A minibinder against a Cellvibrio DUF2195 family protein

The starting design is a 65-residue minibinder that lies along the strands of its target, a DUF2195 family protein from an unclassified Cellvibrio. Every structure and binding outcome here is a computational prediction, with no assay behind it.

Target sequence: MAAPRFSVLAALLLCACAHSQAEKNIKVESQVEGCFTLQNIALDTSKEPVLATALININTATTDCPCKSAVMKYMAYQKKDGNNFDLLSGQFSILGKESVALPIAIQKRLIFPDIPIYLSLSCSNN

Starting binder: MFELRVEVPPGHALNVPAFEAPRDPDDPDLADGVWFGEVDAEYDPDTDTEVYTYRAIDERGRLIR

Modelled complex:
């Protein structure tokens, strides 16, 4: 008889699931999948500059790589309302590396929240 | 001026010798777009991180400030 007033316990579990991370949505646009792929890509916003971290998986079939060197180019940007908004870009080497941390933005305020970050990968000078 | 400090947890490599920041009209140090080049890398035992220092460079990779 005494305890019909506590049907609220189920509601607490639903609230815990509401914090999914839309800002972790990094979409890789690679022209160099013949050379390597990135795995476990994540956005680290705990400090500034903001970093994209990933593991590098080198393609062992070297004839599939269109690049003439192990130096790659990255470009980060976002799309909003039909416009591209540039973030950081630069170069990095995949030679002898198991992972990479790429600077994406100098400050968090430069990143539109809840919109994917596109990470374009290409050969550096080919 | 400027130095940018980039803290990277152990187990990741910040192998980016240079990167370009686009123009930011709200930051006078970035008003015309700026390239940054790595000038130092060290382990900081207080934070247990690798810390990279970047400074503004010209098109030939020479420090400009």

The binder's first strand sets V6 against target P49 and L51, and E7 forms a salt bridge with target K47. In the following loop, binder A13 makes backbone hydrogen bonds with target S99 and A101. The second strand pairs with target S89 through E20, while V16 and F19 cover a hydrophobic patch formed by target L88, L102 and P103. Binder L4, L30 and F36 gather around target I106.

Each round edits the template, meaning the best design so far. Edited positions are always the binder's.

1. Taken together, L4→I and F19→Q appear to disfavor binding in the prediction. In the template, L4 rests on target I106 and F19 on L88 and P103, but the variant has no reliable placement. A polar amide probably covers that patch poorly, though the branching of isoleucine could also matter.

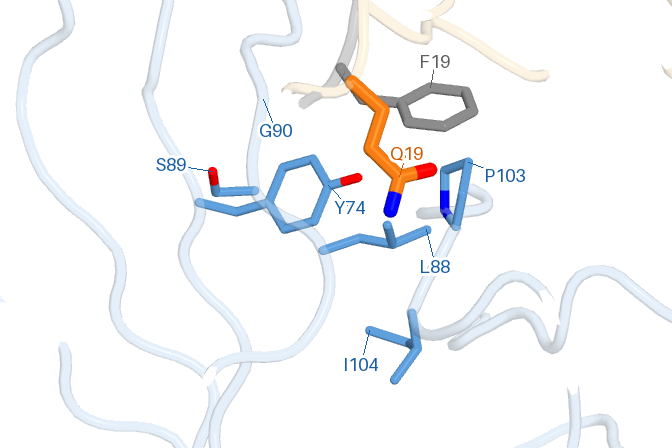
F19→Q overlaid on the template pose near target L88 and P103, with the old side chain gray, the new one orange and target residues blue. Throughout, dashed lines are the polar contacts of just the one model drawn; the text follows the consensus of the predictions, so the two can differ.

2. With R5→H and A18→M, predicted binding stays about the same. Position 5 only grazes target E48 and P49, and position 18 grazes G90 and Q91, both before and after. The template stands.

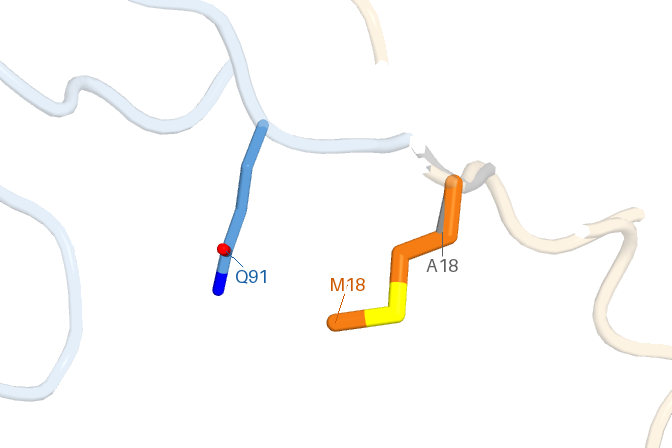
A18→M beside target Q91.

3. V8→I with E20→Q is roughly binding-neutral in the model. I8 brushes target L51 as well as A101, and Q20 keeps the bond to S89, as a main-chain interaction should allow. Nearby, binder A13 gains target K97 while L14 loses A101. Neither edit is kept.

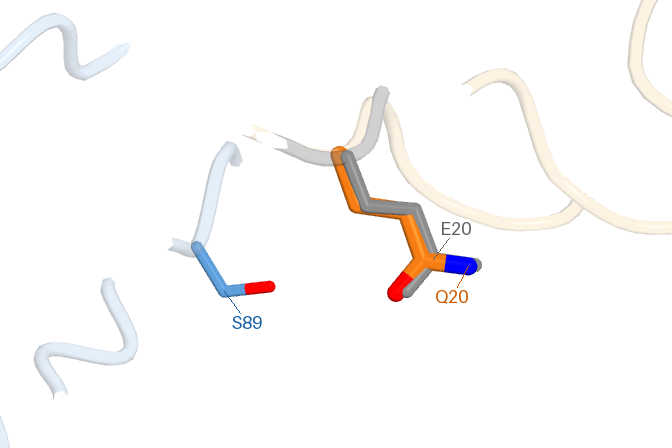
E20→Q beside target S89.

4. Next come P9→D and E20→D, with no real predicted change from the template. The loop gives up a faint touch on target D44, and target K97 trades binder N15 for A13. D20 still bonds to S89, so in this pose the backbone at position 20 seems to matter more than its charge or length.

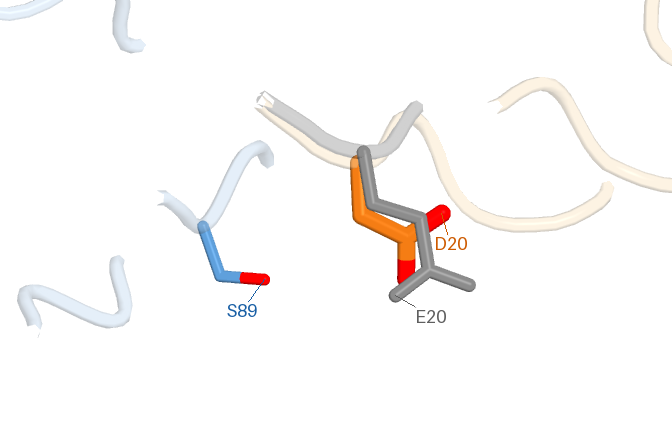
E20→D beside target S89.

5. Should the binder carry A13→N and P22→F, its affinity is predicted to fall. The template's A13 bonds to target S99 and A101, and P22 lies against D86 and L87. The variant cannot be placed with confidence. Swapping a rigid proline for a bulky ring may disturb that loop, but either edit could be responsible.

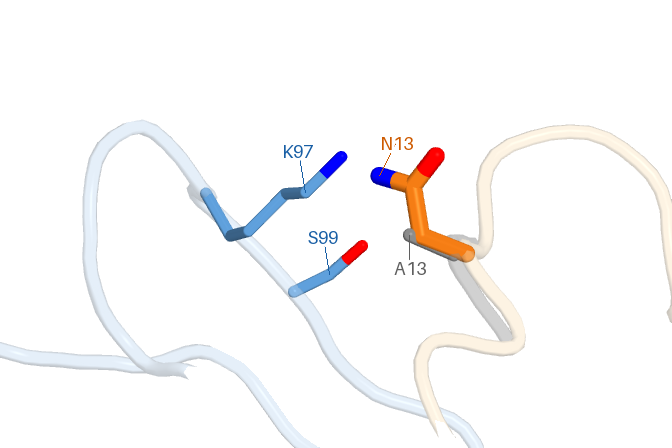
A13→N near target K97 and S99.

6. With E7→M and A21→M, the modelled binder holds the target less firmly, and its position becomes uncertain. Methionine cannot replace E7's salt bridge to target K47. It may also be too long at position 21, where alanine just reaches L88 and I106.

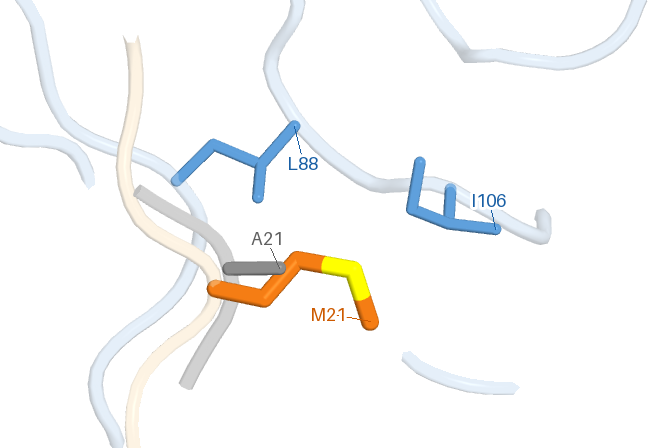
A21→M near target L88 and I106.

7. As a pair, A13→E and P17→Q appear binding-neutral in the prediction. E13 keeps both backbone bonds and adds a salt bridge to target K97, binder V16 picks up target Y74, and position 17 still skims Q91. The new charge pair brings no evident net benefit, perhaps because water competes for it. The template is unchanged.

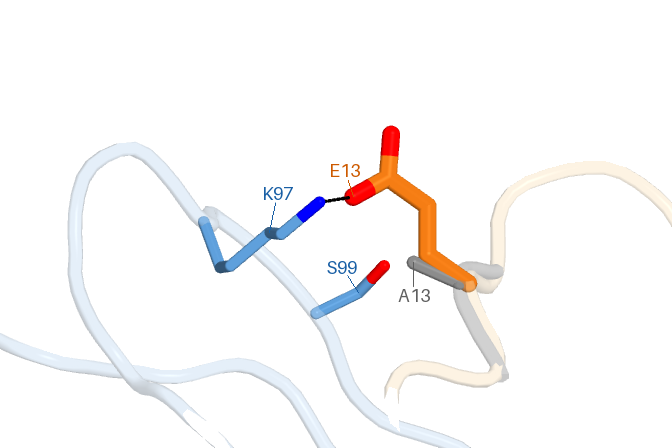
A13→E with target K97 and S99.

8. With F19→R and L30→R, predicted binding goes down and no trustworthy pose emerges. Both edits put charge where the template has hydrophobic contact, F19 on target L88 and P103, and L30 on I106. Either guanidinium group would probably be costly to bury.

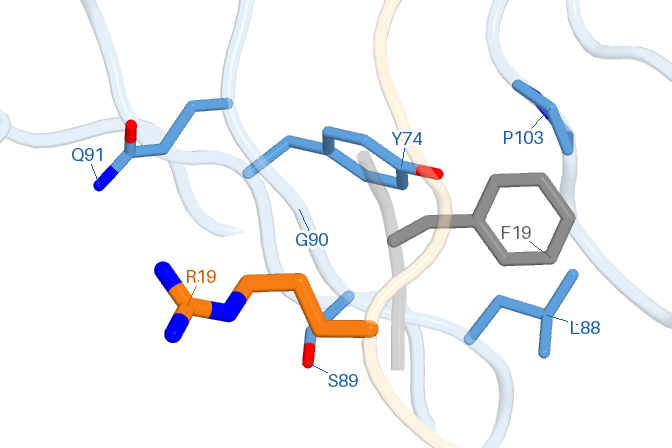
F19→R overlaid on the template pose near target L88 and P103.

9. V8→W with F19→Y is a predicted loss for binding, again without a dependable pose. Tyrosine keeps the ring that meets target L88 and P103 but adds a hydroxyl, which the patch may dislike. Tryptophan might equally crowd the spot where V8 grazes A101.

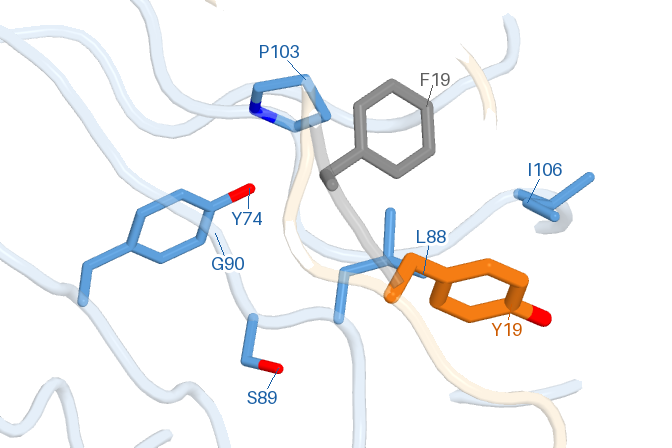
F19→Y overlaid on the template pose near target L88, P103 and I106.

10. M1→P with H12→Y gives a predicted improvement on the template. Residue 1 makes no lasting target contact in either form. H12 leans on target T53, whereas the larger Y12 spreads over T53, A54 and S99. That wider coverage is the likelier cause, although the edits are not tested apart. Both enter the template.

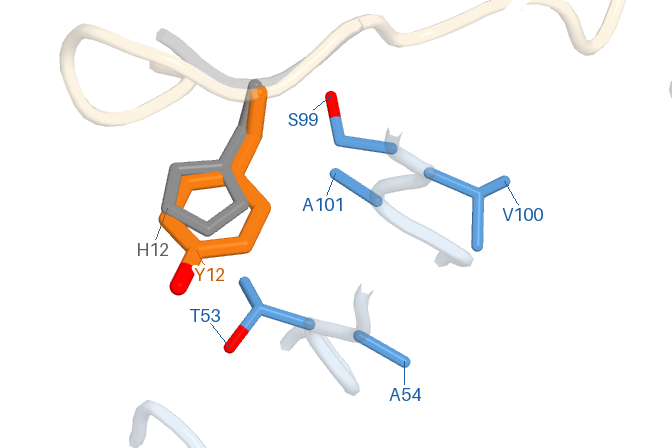
H12→Y among target T53, A54, S99, V100 and A101.

11. If the binder takes D24→W and D26→Q, its affinity is expected to drop. Both aspartates form salt bridges with target R109 in the template. W24 instead lies against L88, I106 and L110, while Q26 brushes L110 and F112. Binder D27 takes over R109 and L30 reaches L110, yet these additions apparently fail to repay the loss.

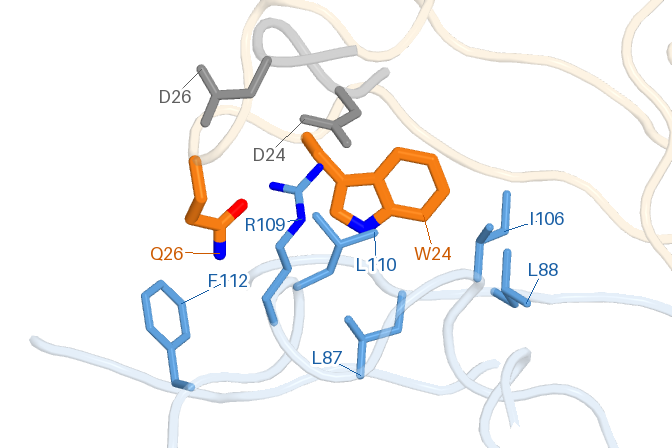
D24→W and D26→Q near target L88, I106, R109, L110 and F112.

12. With Y12→T and D24→E, the predicted hold is far weaker, and the binder has no convincing placement. Threonine is probably too small to span target T53, A54 and S99 as tyrosine does. Glutamate preserves the charge that pairs with R109, but its extra length could alter the geometry.

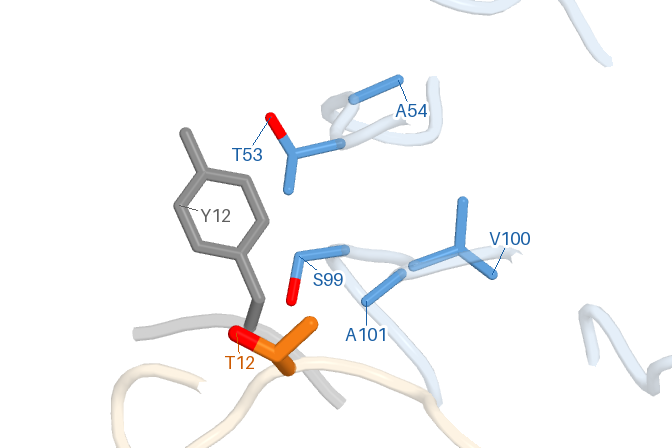
Y12→T overlaid on the template pose near target T53, A54 and S99.

13. Together, N15→H and D24→T appear to disfavor binding in the model. H15 stays against target K97 and hydrogen-bonds to it, but gives up N15's bond to the S93 backbone. T24 loses the R109 salt bridge and merely skims L110. Either lost interaction could account for the decline.

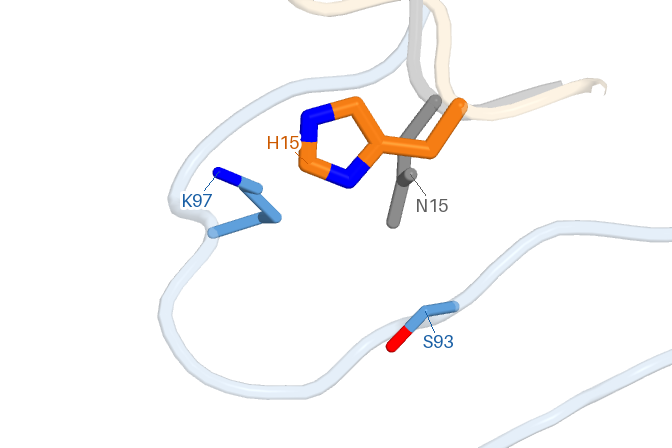
N15→H with target S93 and K97.

14. Predicted binding goes down with P9→V and L14→Y. Position 9 loses light touches on target D44 and L51, Y14 covers A101 and P103 just as leucine does, and target K97 switches from binder N15 to A13. These small shifts do not clearly explain the result.

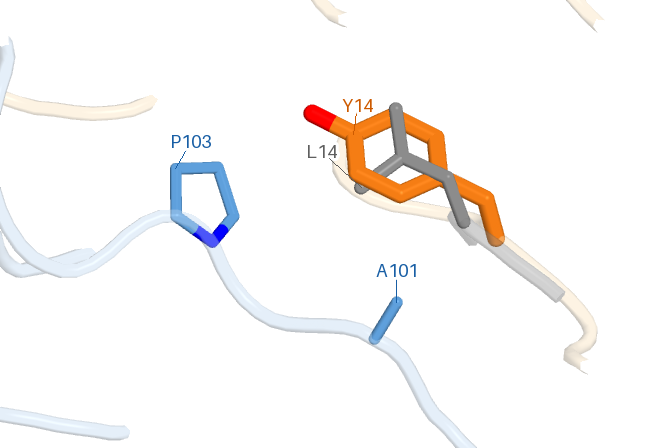
L14→Y against target A101 and P103.

15. F19→R with D24→Y is a large predicted loss, leaving the pose unresolved. The pair brings charge to target L88 and P103 and removes a salt bridge to R109. Every replacement of F19 or D24 has accompanied weaker predicted binding, though always alongside another edit.

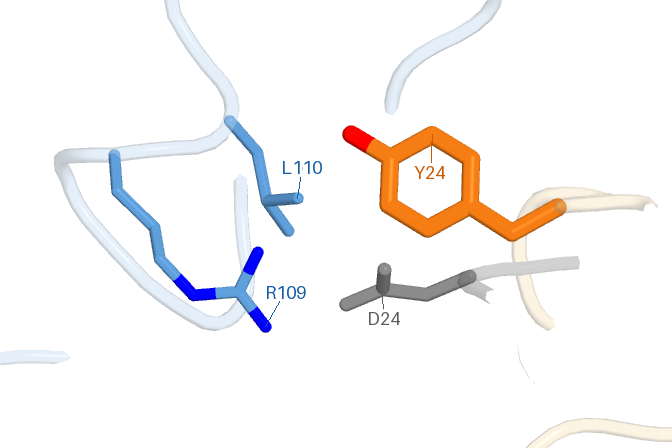
D24→Y overlaid on the template pose near target R109 and L110.

16. V6→H with A13→T marks a steep predicted regression from the template, with no credible docking. A polar ring probably suits target P49 and L51 less well than valine does. Threonine also adds a branch beside the backbone bonds to S99 and A101, so the blame may be shared.

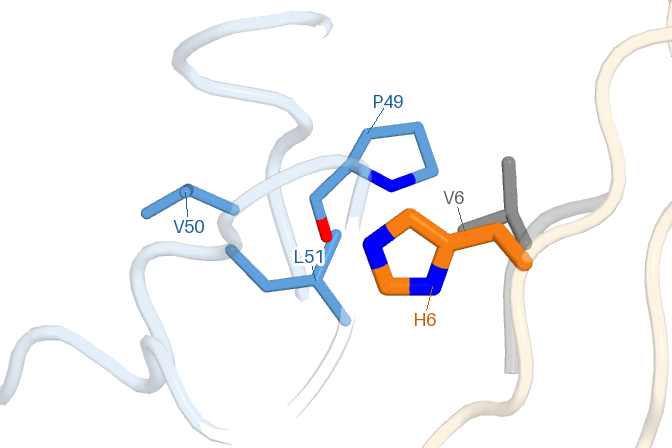
V6→H overlaid on the template pose near target P49, V50 and L51.

17. Should the binder carry N15→P and A18→V, its affinity is predicted to rise sharply. The pose shifts. P15 leaves target S93 and K97 for Y74, L102 and P103, and V18 settles on L88, where alanine only grazed G90 and Q91. Binder Y12 gains target V100 and A101 but loses A54, and A13 gains K97. E7 no longer rests on target K47, and G11 loses its bond to S99.

The second strand also changes register: F19 now bonds to target S89, and V16 and P17 pair with Q91. Two compact nonpolar side chains plausibly fill the hydrophobic patch in this arrangement, though their separate contributions are unknown. Both join the template.

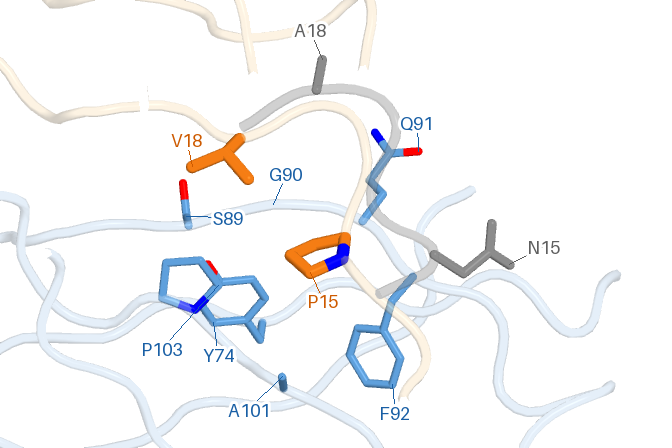
N15→P and A18→V near target Y74, Q91, A101 and P103, with the old binder overlaid on the new pose.

18. With V6→I and A13→T, the modelled binder holds less firmly, and the pose moves again. I6 adds target P103 to P49 and L51. T13 keeps the A101 bond but loses the S99 bond and the contacts with K97 and V100. Binder G11, Y12 and L14 gain target S99, A54 and P103, respectively, while L4 loses I106, Y12 loses A101 and P15 loses Y74. Since glutamate was tolerated at 13 in the earlier pose, branching may matter more than size, but I6 could also drive the shift.

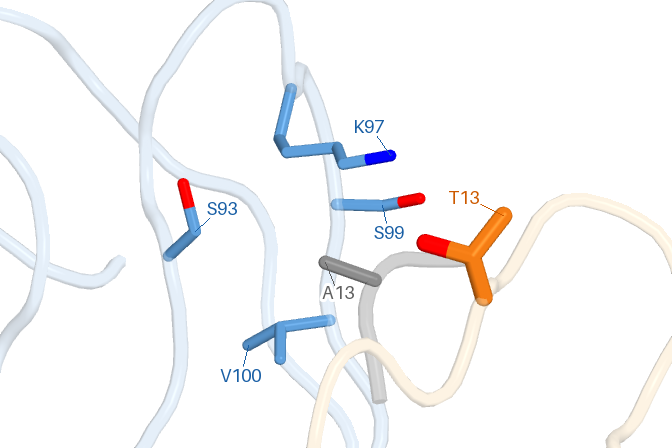
A13→T near target S93, K97, S99 and V100.

The best design is the round 17 template, carrying M1→P, H12→Y, N15→P and A18→V. It is predicted to bind far better than the start, with a confidently modelled interface.

Final binder: PFELRVEVPPGYALPVPVFEAPRDPDDPDLADGVWFGEVDAEYDPDTDTEVYTYRAIDERGRLIR

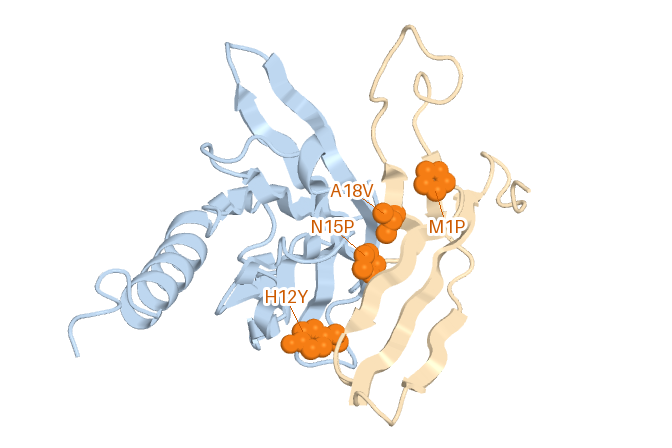
The final complex, with the target pale blue, the binder pale orange and side chains that differ from the start shown as orange spheres.

For this target, the predictions favor backbone pairing flanked by nonpolar contact. Binder A13 bonds to target S99 and A101, and the stretch from V16 to A21 pairs with Q91, S89 and L87. The favored side chains are a broad aromatic at 12 over target T53 and S99 to A101, alanine at 13, proline at 15 against Y74, L102 and P103, and valine at 18 on L88. Binder V6 covers target P49 and L51, while L4 and F36 supply hydrophobic contact with I106. E20 lies against target L88 and I106, and R23 against L110.

The predictions argue against polar or charged replacements at binder 6, 19 and 30, threonine at 12 or 13, and replacing D24. These warnings all come from paired edits, mostly in the earlier pose, where F19 and D24 have side-chain contacts that the final interface does not feature.